Researcher: The target is the cold shock-like protein CspD from Alcanivoracaceae, and the binder is a nanobody, each numbered sequentially along its chain.

Target: MATGTVKWFNNAKGYGFVRPDEGGDDLFVHYSYIQEKGYKTLYTGQSVEYELLEASKGYHAVNLKPGAVPTTRRHRTGRRREREKSALST

Starting design: QLQLQESGPGLVKPSETLSLTCTVSGGSFSRVIYGWSWIRQPPGKGLEWIGHIFDGVLLQYNPSLENRVTISVDTSKNQFSLKLSSVTAADTAVYYCARKDIDFSSEDSEEYRGQGTLVTVSS

In silico complex, binder last:
């Protein structure tokens, strides 16, 4: 089981790419690879777990388990927003 | 100019195997992922998806056909094939091949479809 981060995913077309945490070329992901019930989508920056499958033009991220949606460093409503990357790691 | 052309027998007897080949000609090659599909349209009906293969490994079939269908790619001949076994009159349709070209650097894709070939299942 490998891990990576969603580079982009086009909901209308049902595919996108994942960047492996271990490095190397980006991996193709199809919506049918996503191990979720119901609405199958991914978000830029989302962490994922997957199995690596060798294909003709490179590798695919199959049996993909989406991680937490990368939504909040801070709540948007009712607070002054500041872009502080270091605040995320706490 | 990239073109897809379906070829194969236009007449197939009941219980036999329908066999079609899709050949690509023209166009330029680049670093892209190819998604190949077979689609059919029975007379007077809508389009029915048969199956696809992405990048030689993601192979999916229409569940209603999966016990009778085989899709394959021969990269040495730039050919994409369909075999549908045990045909009946219900398999009479115009058959289309299609290819989706997916670029790593772009969320957009290009889709190409052949002109179609009529296959009639009849004695």
């Amino acid at each position: 089981m490998a891990t990576g981060t969603v580079k982009w995913f086009n909901n209308a077309k049902g595919y996108g790419f994942v960047r492996p945490d271990e490095g190397g070329d980006d991996l193709f992901v199809h919506y049918s690879y996503i191990q979720e019930k119901g609405y199958k989508t991914l978000y830029t920056g989302q962490s994922v777990e997957y199995e690596l499958l060798e294909a003709s033009k490179g590798y695919h991220a199959v049996n993909l388990k989406p991680g937490a949606v990368p939504t909040t460093r801070r709540h948007r409503t009712g607070r002054r927003r500041e872009r502080e990357k270091s605040a995320l790691s706490t | 100019q990239l073109q897809l052309q379906e070829s194969g027998p236009g007449l197939v007897k009941p219980s036999e195997t329908l066999s079609l080949t899709c050949t690509v000609s023209g166009g330029s090659f680049s670093r892209v992922i190819y998604g190949w599909s077979w689609i059919r349209q029975p007379p007077g009906k809508g389009l029915e998806w048969i199956g696809h293969i992405f990048d030689g490994v993601l192979l999916q079939y229409n569940p209603s056909l999966e016990n009778r269908v085989t899709i394959s790619v021969d990269t040495s001949k730039n050919q994409f094939s369909l075999k549908l076994s045990s045909v009946t009159a219900a398999d009479t349709a115009v058959y289309y091949c299609a290819r989706k070209d997916i670029d790593f650097s772009s969320e957009d894709s290009e889709e190409y479809r052949g002109q179609g070939t009529l296959v009639t299942v009849s004695s």

How does the nanobody sit?

Modeller: All structures and binding effects here are predictions, not experimental findings. The nanobody covers exposed aromatics on the target's strands, with its I33, F54, I102 and F104 spread over target Y15, F17 and F28. In CDR2, D55 hydrogen-bonds to target S56, K57 and H60, while binder V57 and L58 make nonpolar contacts nearby.

Researcher: The first step is L58P/E107D. What happens?

Modeller: Computed binding goes down, so the starting design remains the reference, our best so far. Binder L58 normally rests against target H30 and Y33, and E107 in CDR3 against target W8. The variant has no reliable placement, and this step cannot separate the changes.

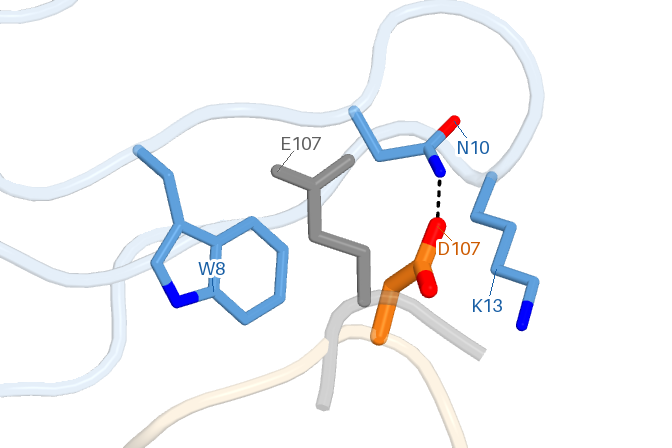
E107D near target W8, N10 and K13, with the old side chain gray, the new one orange and target residues blue. Here and below, any dashes link polar atoms that lie close in one sampled model; a bond that most other predictions lack is treated as absent in the text.

Researcher: And S105D, in CDR3?

Modeller: Computed binding is about level, and the reference stays. The serine has no lasting contact. Aspartate forms a salt bridge with target K7 but also approaches target D26, so attraction and repulsion may cancel.

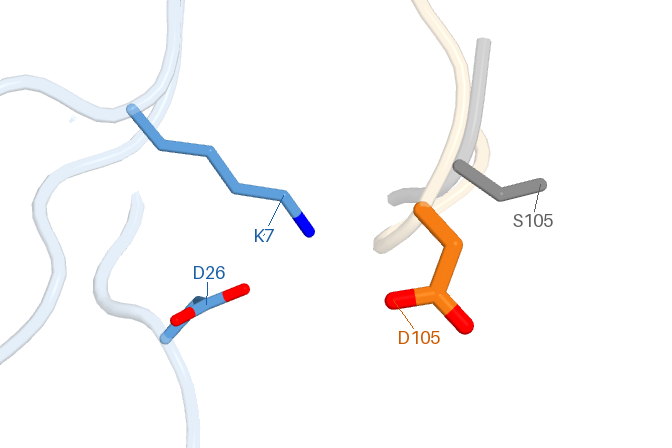
S105D with target K7 and D26.

Researcher: What about E107S?

Modeller: It makes little difference in silico and is not kept. Serine still lies against target W8 and adds a backbone hydrogen bond to target K13, suggesting that glutamate's charge and length are dispensable.

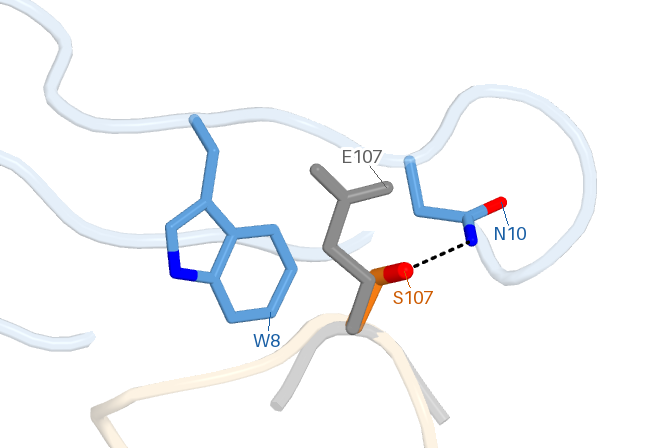
E107S beside target W8 and N10.

Researcher: What does L58P do alone?

Modeller: It is expected to hurt badly, and no dependable pose emerges. Proline probably cannot match leucine's reach toward the rings of target H30 and Y33, and its constrained backbone may distort CDR2.

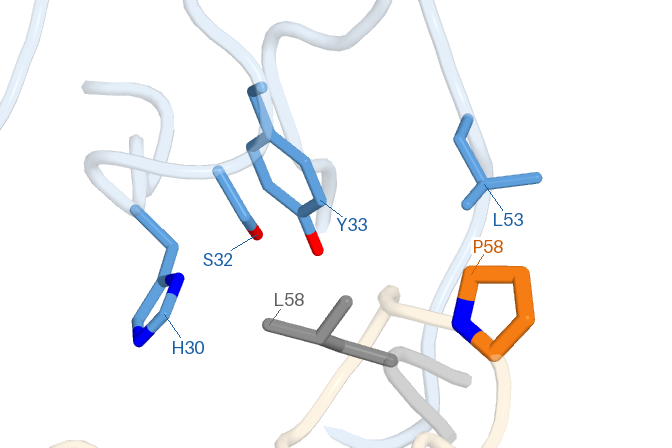
L58P laid onto the earlier pose, with target H30, S32, Y33 and L53.

Researcher: How does D55V fare?

Modeller: Computed binding falls sharply. This CDR2 aspartate nestles against target A55, K57 and H60, hydrogen-bonding to H60 and the K57 backbone while its own backbone bonds to target S56. Valine's side chain cannot accept hydrogen bonds, which may be why the variant finds no convincing fit.

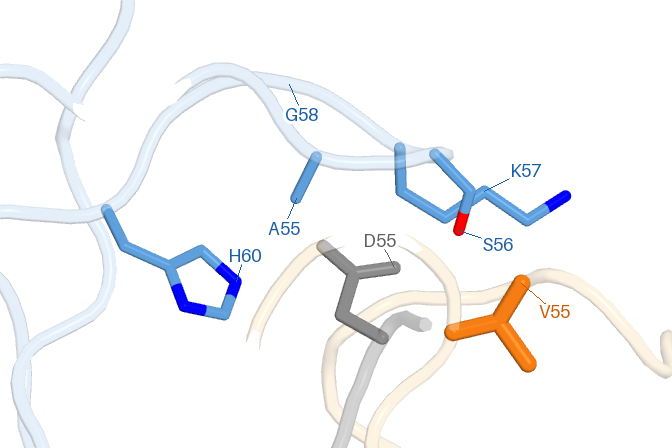
D55V laid onto the earlier pose, with target A55, S56, K57 and H60.

Researcher: And R31L/V57F?

Modeller: The pair is computed to be strongly unfavorable, with the placement unresolved. Leucine cannot keep the salt bridge from CDR1's R31 to target D25, and phenylalanine may crowd the spot where binder V57 meets target L53, A55 and H60. Either could be responsible.

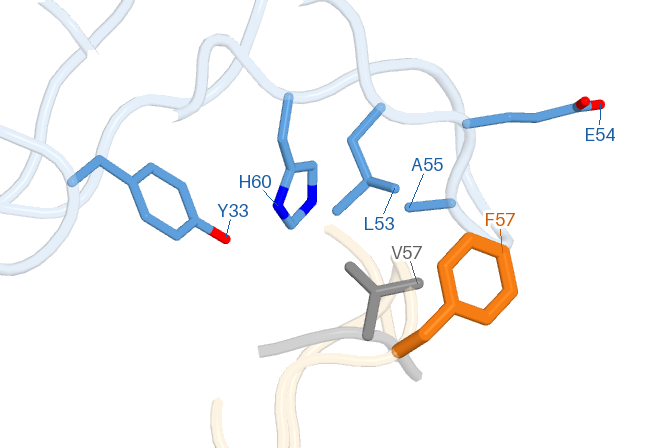
V57F laid onto the earlier pose, with target Y33, L53, A55 and H60.

Researcher: What comes of E107V?

Modeller: It underperforms in silico, and its pose is uncertain. Since both glutamate and serine work against target W8, this CDR3 position may prefer a polar residue or dislike branching close to the backbone.

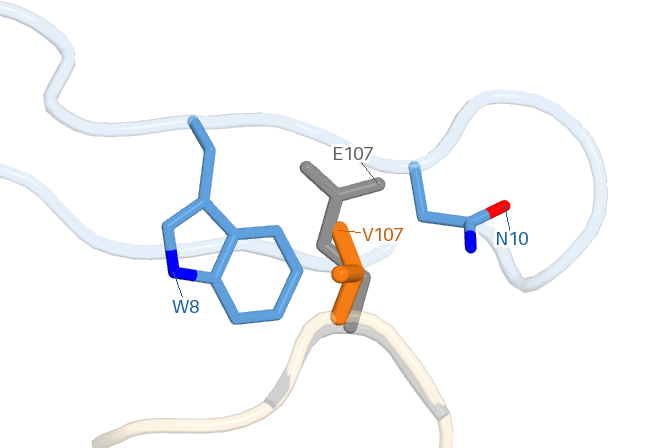
E107V near target W8 and N10.

Researcher: And S109K, further along CDR3?

Modeller: That is expected to hurt. Serine hydrogen-bonds to target Y15, whereas the lysine variant cannot be placed reliably. A long, positive side chain may sit poorly near target K13.

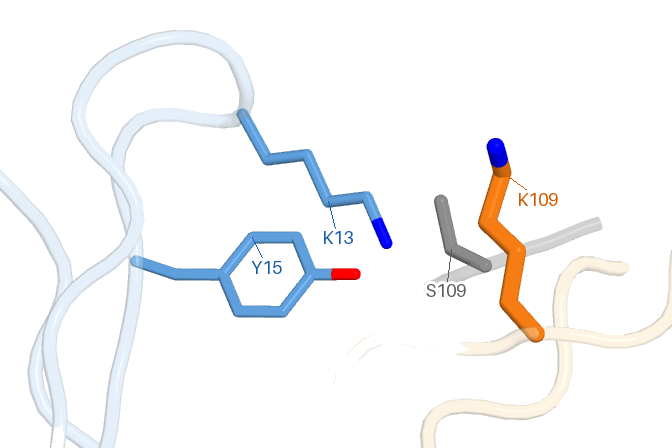
S109K with target K13 and Y15.

Researcher: What about G35R/F54I?

Modeller: Computed binding goes up, and this becomes the reference. Position 35 in CDR1 has no stable target contact before or after, and I54 in CDR2 meets target F28 as the phenylalanine does. Binder E107 gains a hydrogen bond to target N10, while those from binder Q60, F104 and S109 to target S32, W8 and Y15, respectively, disappear. These contacts do not explain the gain, and neither change can be credited alone.

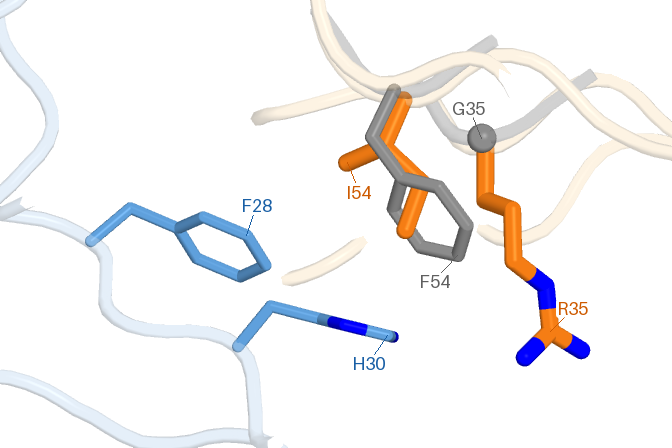
G35R/F54I with target F28 and H30.

Researcher: On that background, what does F104P do?

Modeller: It outperforms the reference in silico and is carried forward. Proline keeps this CDR3 position's contacts with target F17 and D26 and its backbone hydrogen bond to target K7, and regains the one to target W8. Its ring may hold the backbone in a shape suited to that strand.

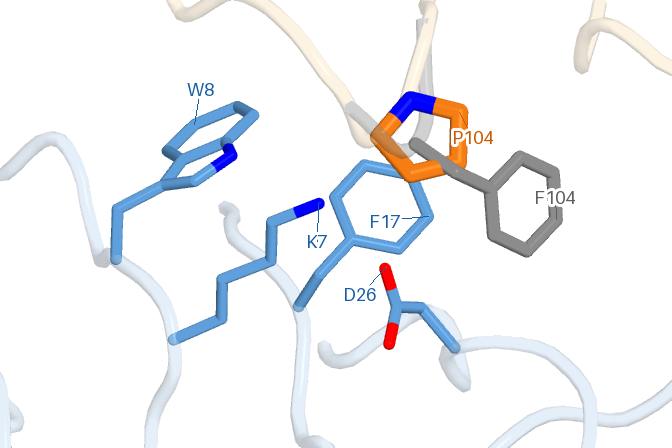
F104P with target K7, W8, F17 and D26, the old binder laid onto the new pose.

Researcher: And D55G?

Modeller: Computed binding drops steeply, with no trustworthy pose. Glycine removes the side chain that bonds to target H60 and the K57 backbone, and probably loosens CDR2 as well.

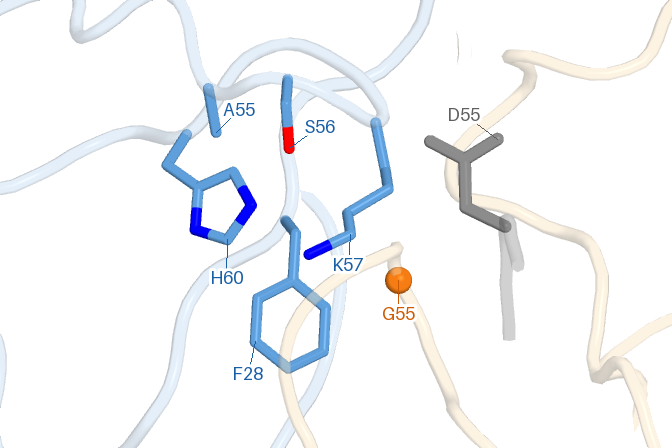
D55G with target F28, A55, S56, K57 and H60.

Researcher: How about D55N/S106E?

Modeller: It underperforms by a wide margin in silico. Binder N55 keeps contact with target A55 and hydrogen bonds to S56 and K57, but loses target H60, the backbone-to-backbone bond with S56 and some packing. Position 106 in CDR3 only grazes target W8 either way. New contacts, binder V57 against target H60 and a salt bridge from binder D108 to target K13, do not compensate. Asparagine is shaped like aspartate, so the charge may matter, though the change is not isolated.

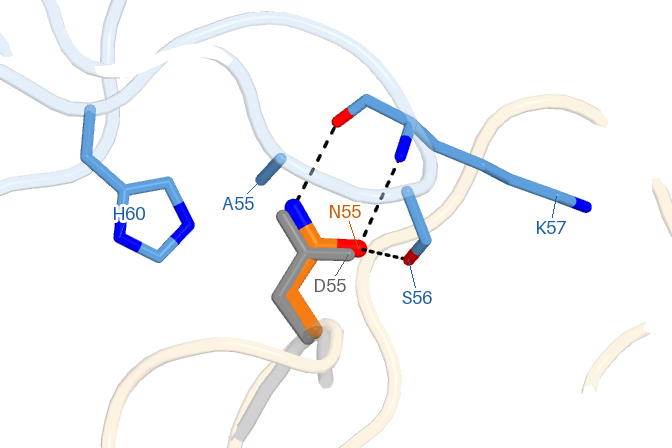
D55N with target A55, S56, K57 and H60.

Researcher: What happens with S30W/V32S in CDR1?

Modeller: The pair is expected to hurt greatly. Both original residues lightly touch target K57. Afterwards the tryptophan has no steady partner, and the serine only brushes target F28 and K57. The nanobody shifts, losing its R31 salt bridge to target D25 and its E107 backbone bond to target K13. One or both original residues may help seat the loop.

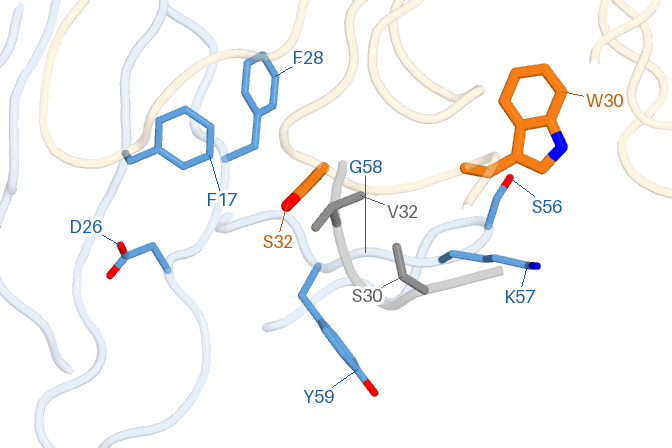
S30W/V32S with target F17, D26, F28 and K57, the old binder laid onto the new pose.

Researcher: And E111D?

Modeller: Computed binding goes far down. Neither residue at this CDR3 position holds a target contact, yet CDR2 suffers: D55 loses its backbone-to-backbone bond with target S56 and its packing against target H60, and binder V57 leaves target L53. The shorter side chain presumably acts indirectly, by a route the contacts do not reveal.

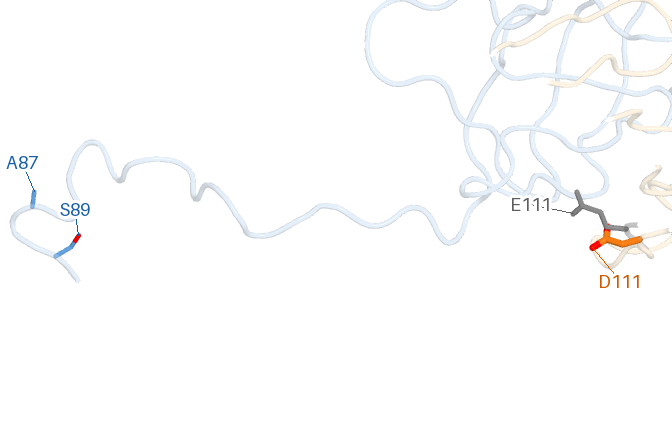
E111D with target A87 and S89.

Researcher: What about Y34F/S109V?

Modeller: That is computed to be unfavorable. F34 in CDR1 sits more firmly against target K57, and binder Q60 gains a hydrogen bond to target Y31. However, binder S109 bonds to target K13 in this reference, and valine merely skims K13 and Y15. That loss may outweigh the gains, although Y34F could also contribute.

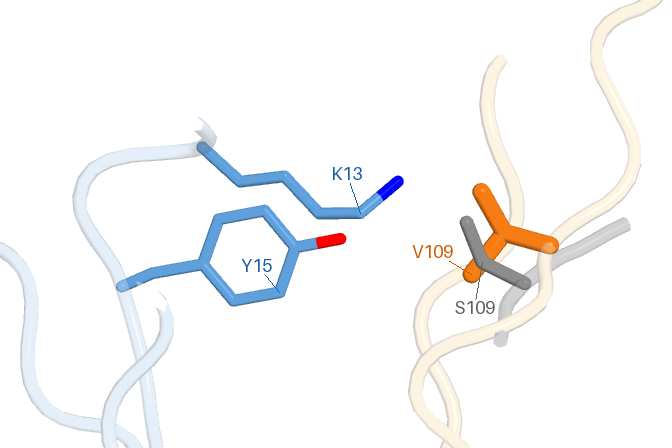
S109V near target K13 and Y15.

Researcher: How does D55V behave on the current reference?

Modeller: It is again computed to be highly unfavorable, leaving no clear binding mode. The changes carried forward apparently cannot make up for aspartate's hydrogen bonds around target S56, K57 and H60.

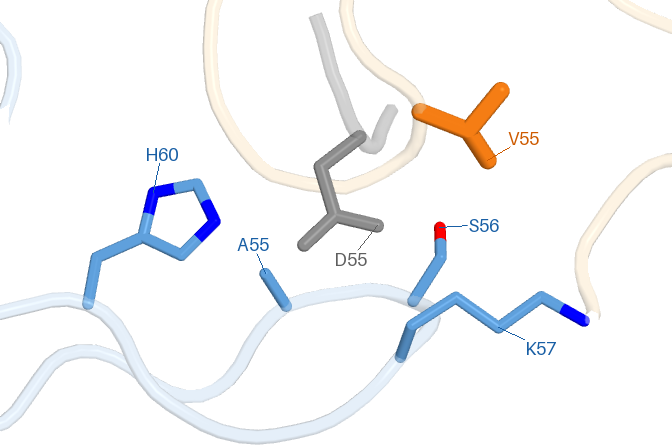
D55V laid onto the earlier pose, beside target A55, S56, K57 and H60.

Researcher: And H52N/S106Y?

Modeller: Computed binding declines. Position 52 in CDR2 has no persistent target contact with either residue, and tyrosine at binder 106 only grazes target W8, as serine does. The contacts leave this result unexplained.

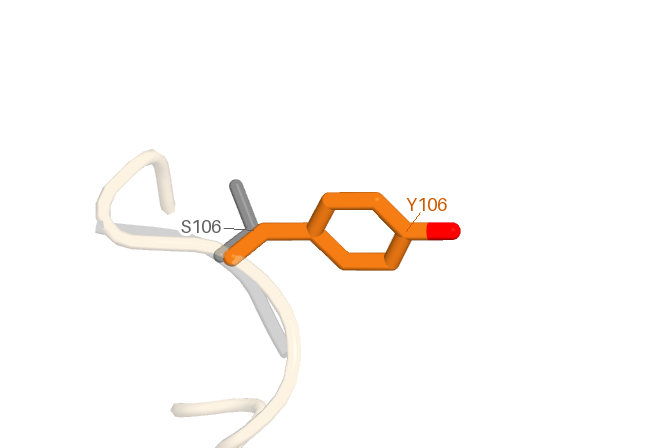
S106Y, with no target residue close enough to be drawn.

Researcher: What does K100E do?

Modeller: It is expected to help, and it joins the reference. The CDR3 lysine hardly reaches target Y15, whereas glutamate lies against that tyrosine, hydrogen-bonds to it and forms a salt bridge with target K13. Complementing that positive charge probably outweighs the lost contact between binder I102 and target F28.

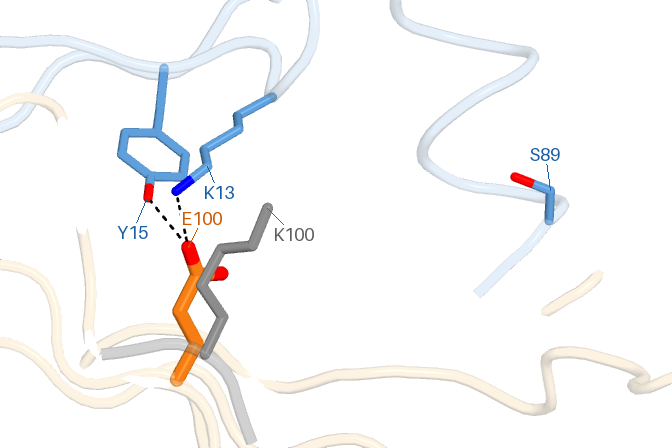
K100E with target K13, Y15 and S89.

Researcher: And R31K/Q60E?

Modeller: Computed binding is essentially unchanged, so the reference stands. Binder R31 has no stable contact by now, and lysine just brushes target K57. Position 60 in CDR2 stays at the fringe of target H30, Y31 and S32. A new backbone hydrogen bond from binder V32 to target K57 brings no evident net benefit.

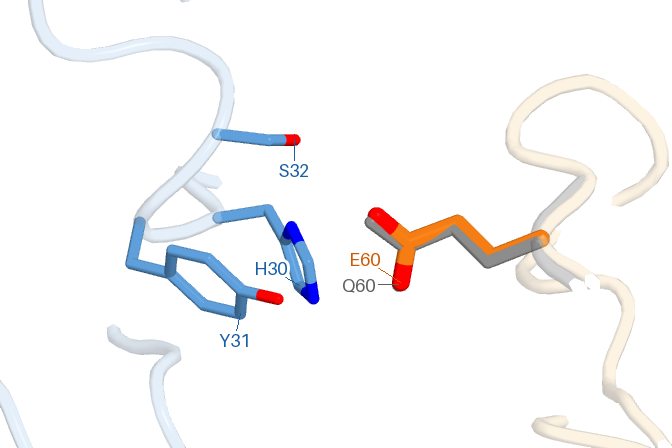
Q60E near target H30, Y31 and S32.

Researcher: Which design comes out best overall?

Modeller: The one carrying G35R/F54I/K100E/F104P. It far outperforms the start in silico, and its interface is confidently predicted.

Final design: QLQLQESGPGLVKPSETLSLTCTVSGGSFSRVIYRWSWIRQPPGKGLEWIGHIIDGVLLQYNPSLENRVTISVDTSKNQFSLKLSSVTAADTAVYYCAREDIDPSSEDSEEYRGQGTLVTVSS

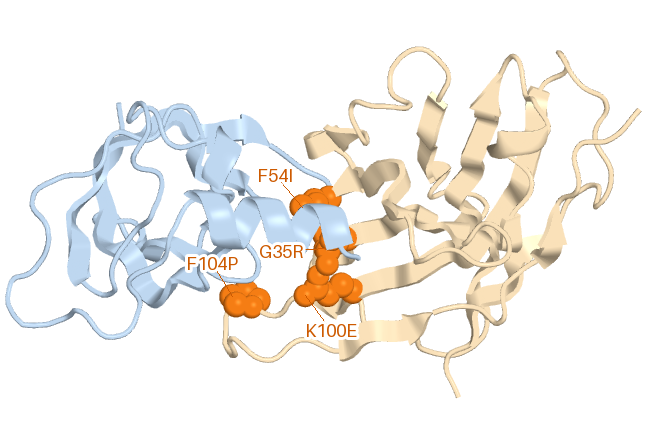
The whole final complex, with the target pale blue, the binder pale orange and side chains that differ from the start as orange spheres.

Researcher: What does this target want from a binder?

Modeller: The predictions favor nonpolar side chains over its exposed rings: binder I33, I54 and I102 across target Y15, F17 and F28, and binder L58 against target H30 and Y33, with binder V57 beside target L53 and A55. The support for I54 comes only together with binder R35.

Around that core they favor precise polar partners. Binder 55 should be aspartate, bonding to target S56, K57 and H60. Glutamate at binder 100 complements target K13 and Y15, proline at 104 suits backbone bonding to target K7 and W8, and serine fits at 109. Binder 107 accepts glutamate or serine against target W8.

They argue against replacing binder D55, and against proline at 58, valine at 107, lysine at 109 and shortening E111, even though it makes no steady contact. An added charge looks most promising where it meets an opposite charge without a like one alongside.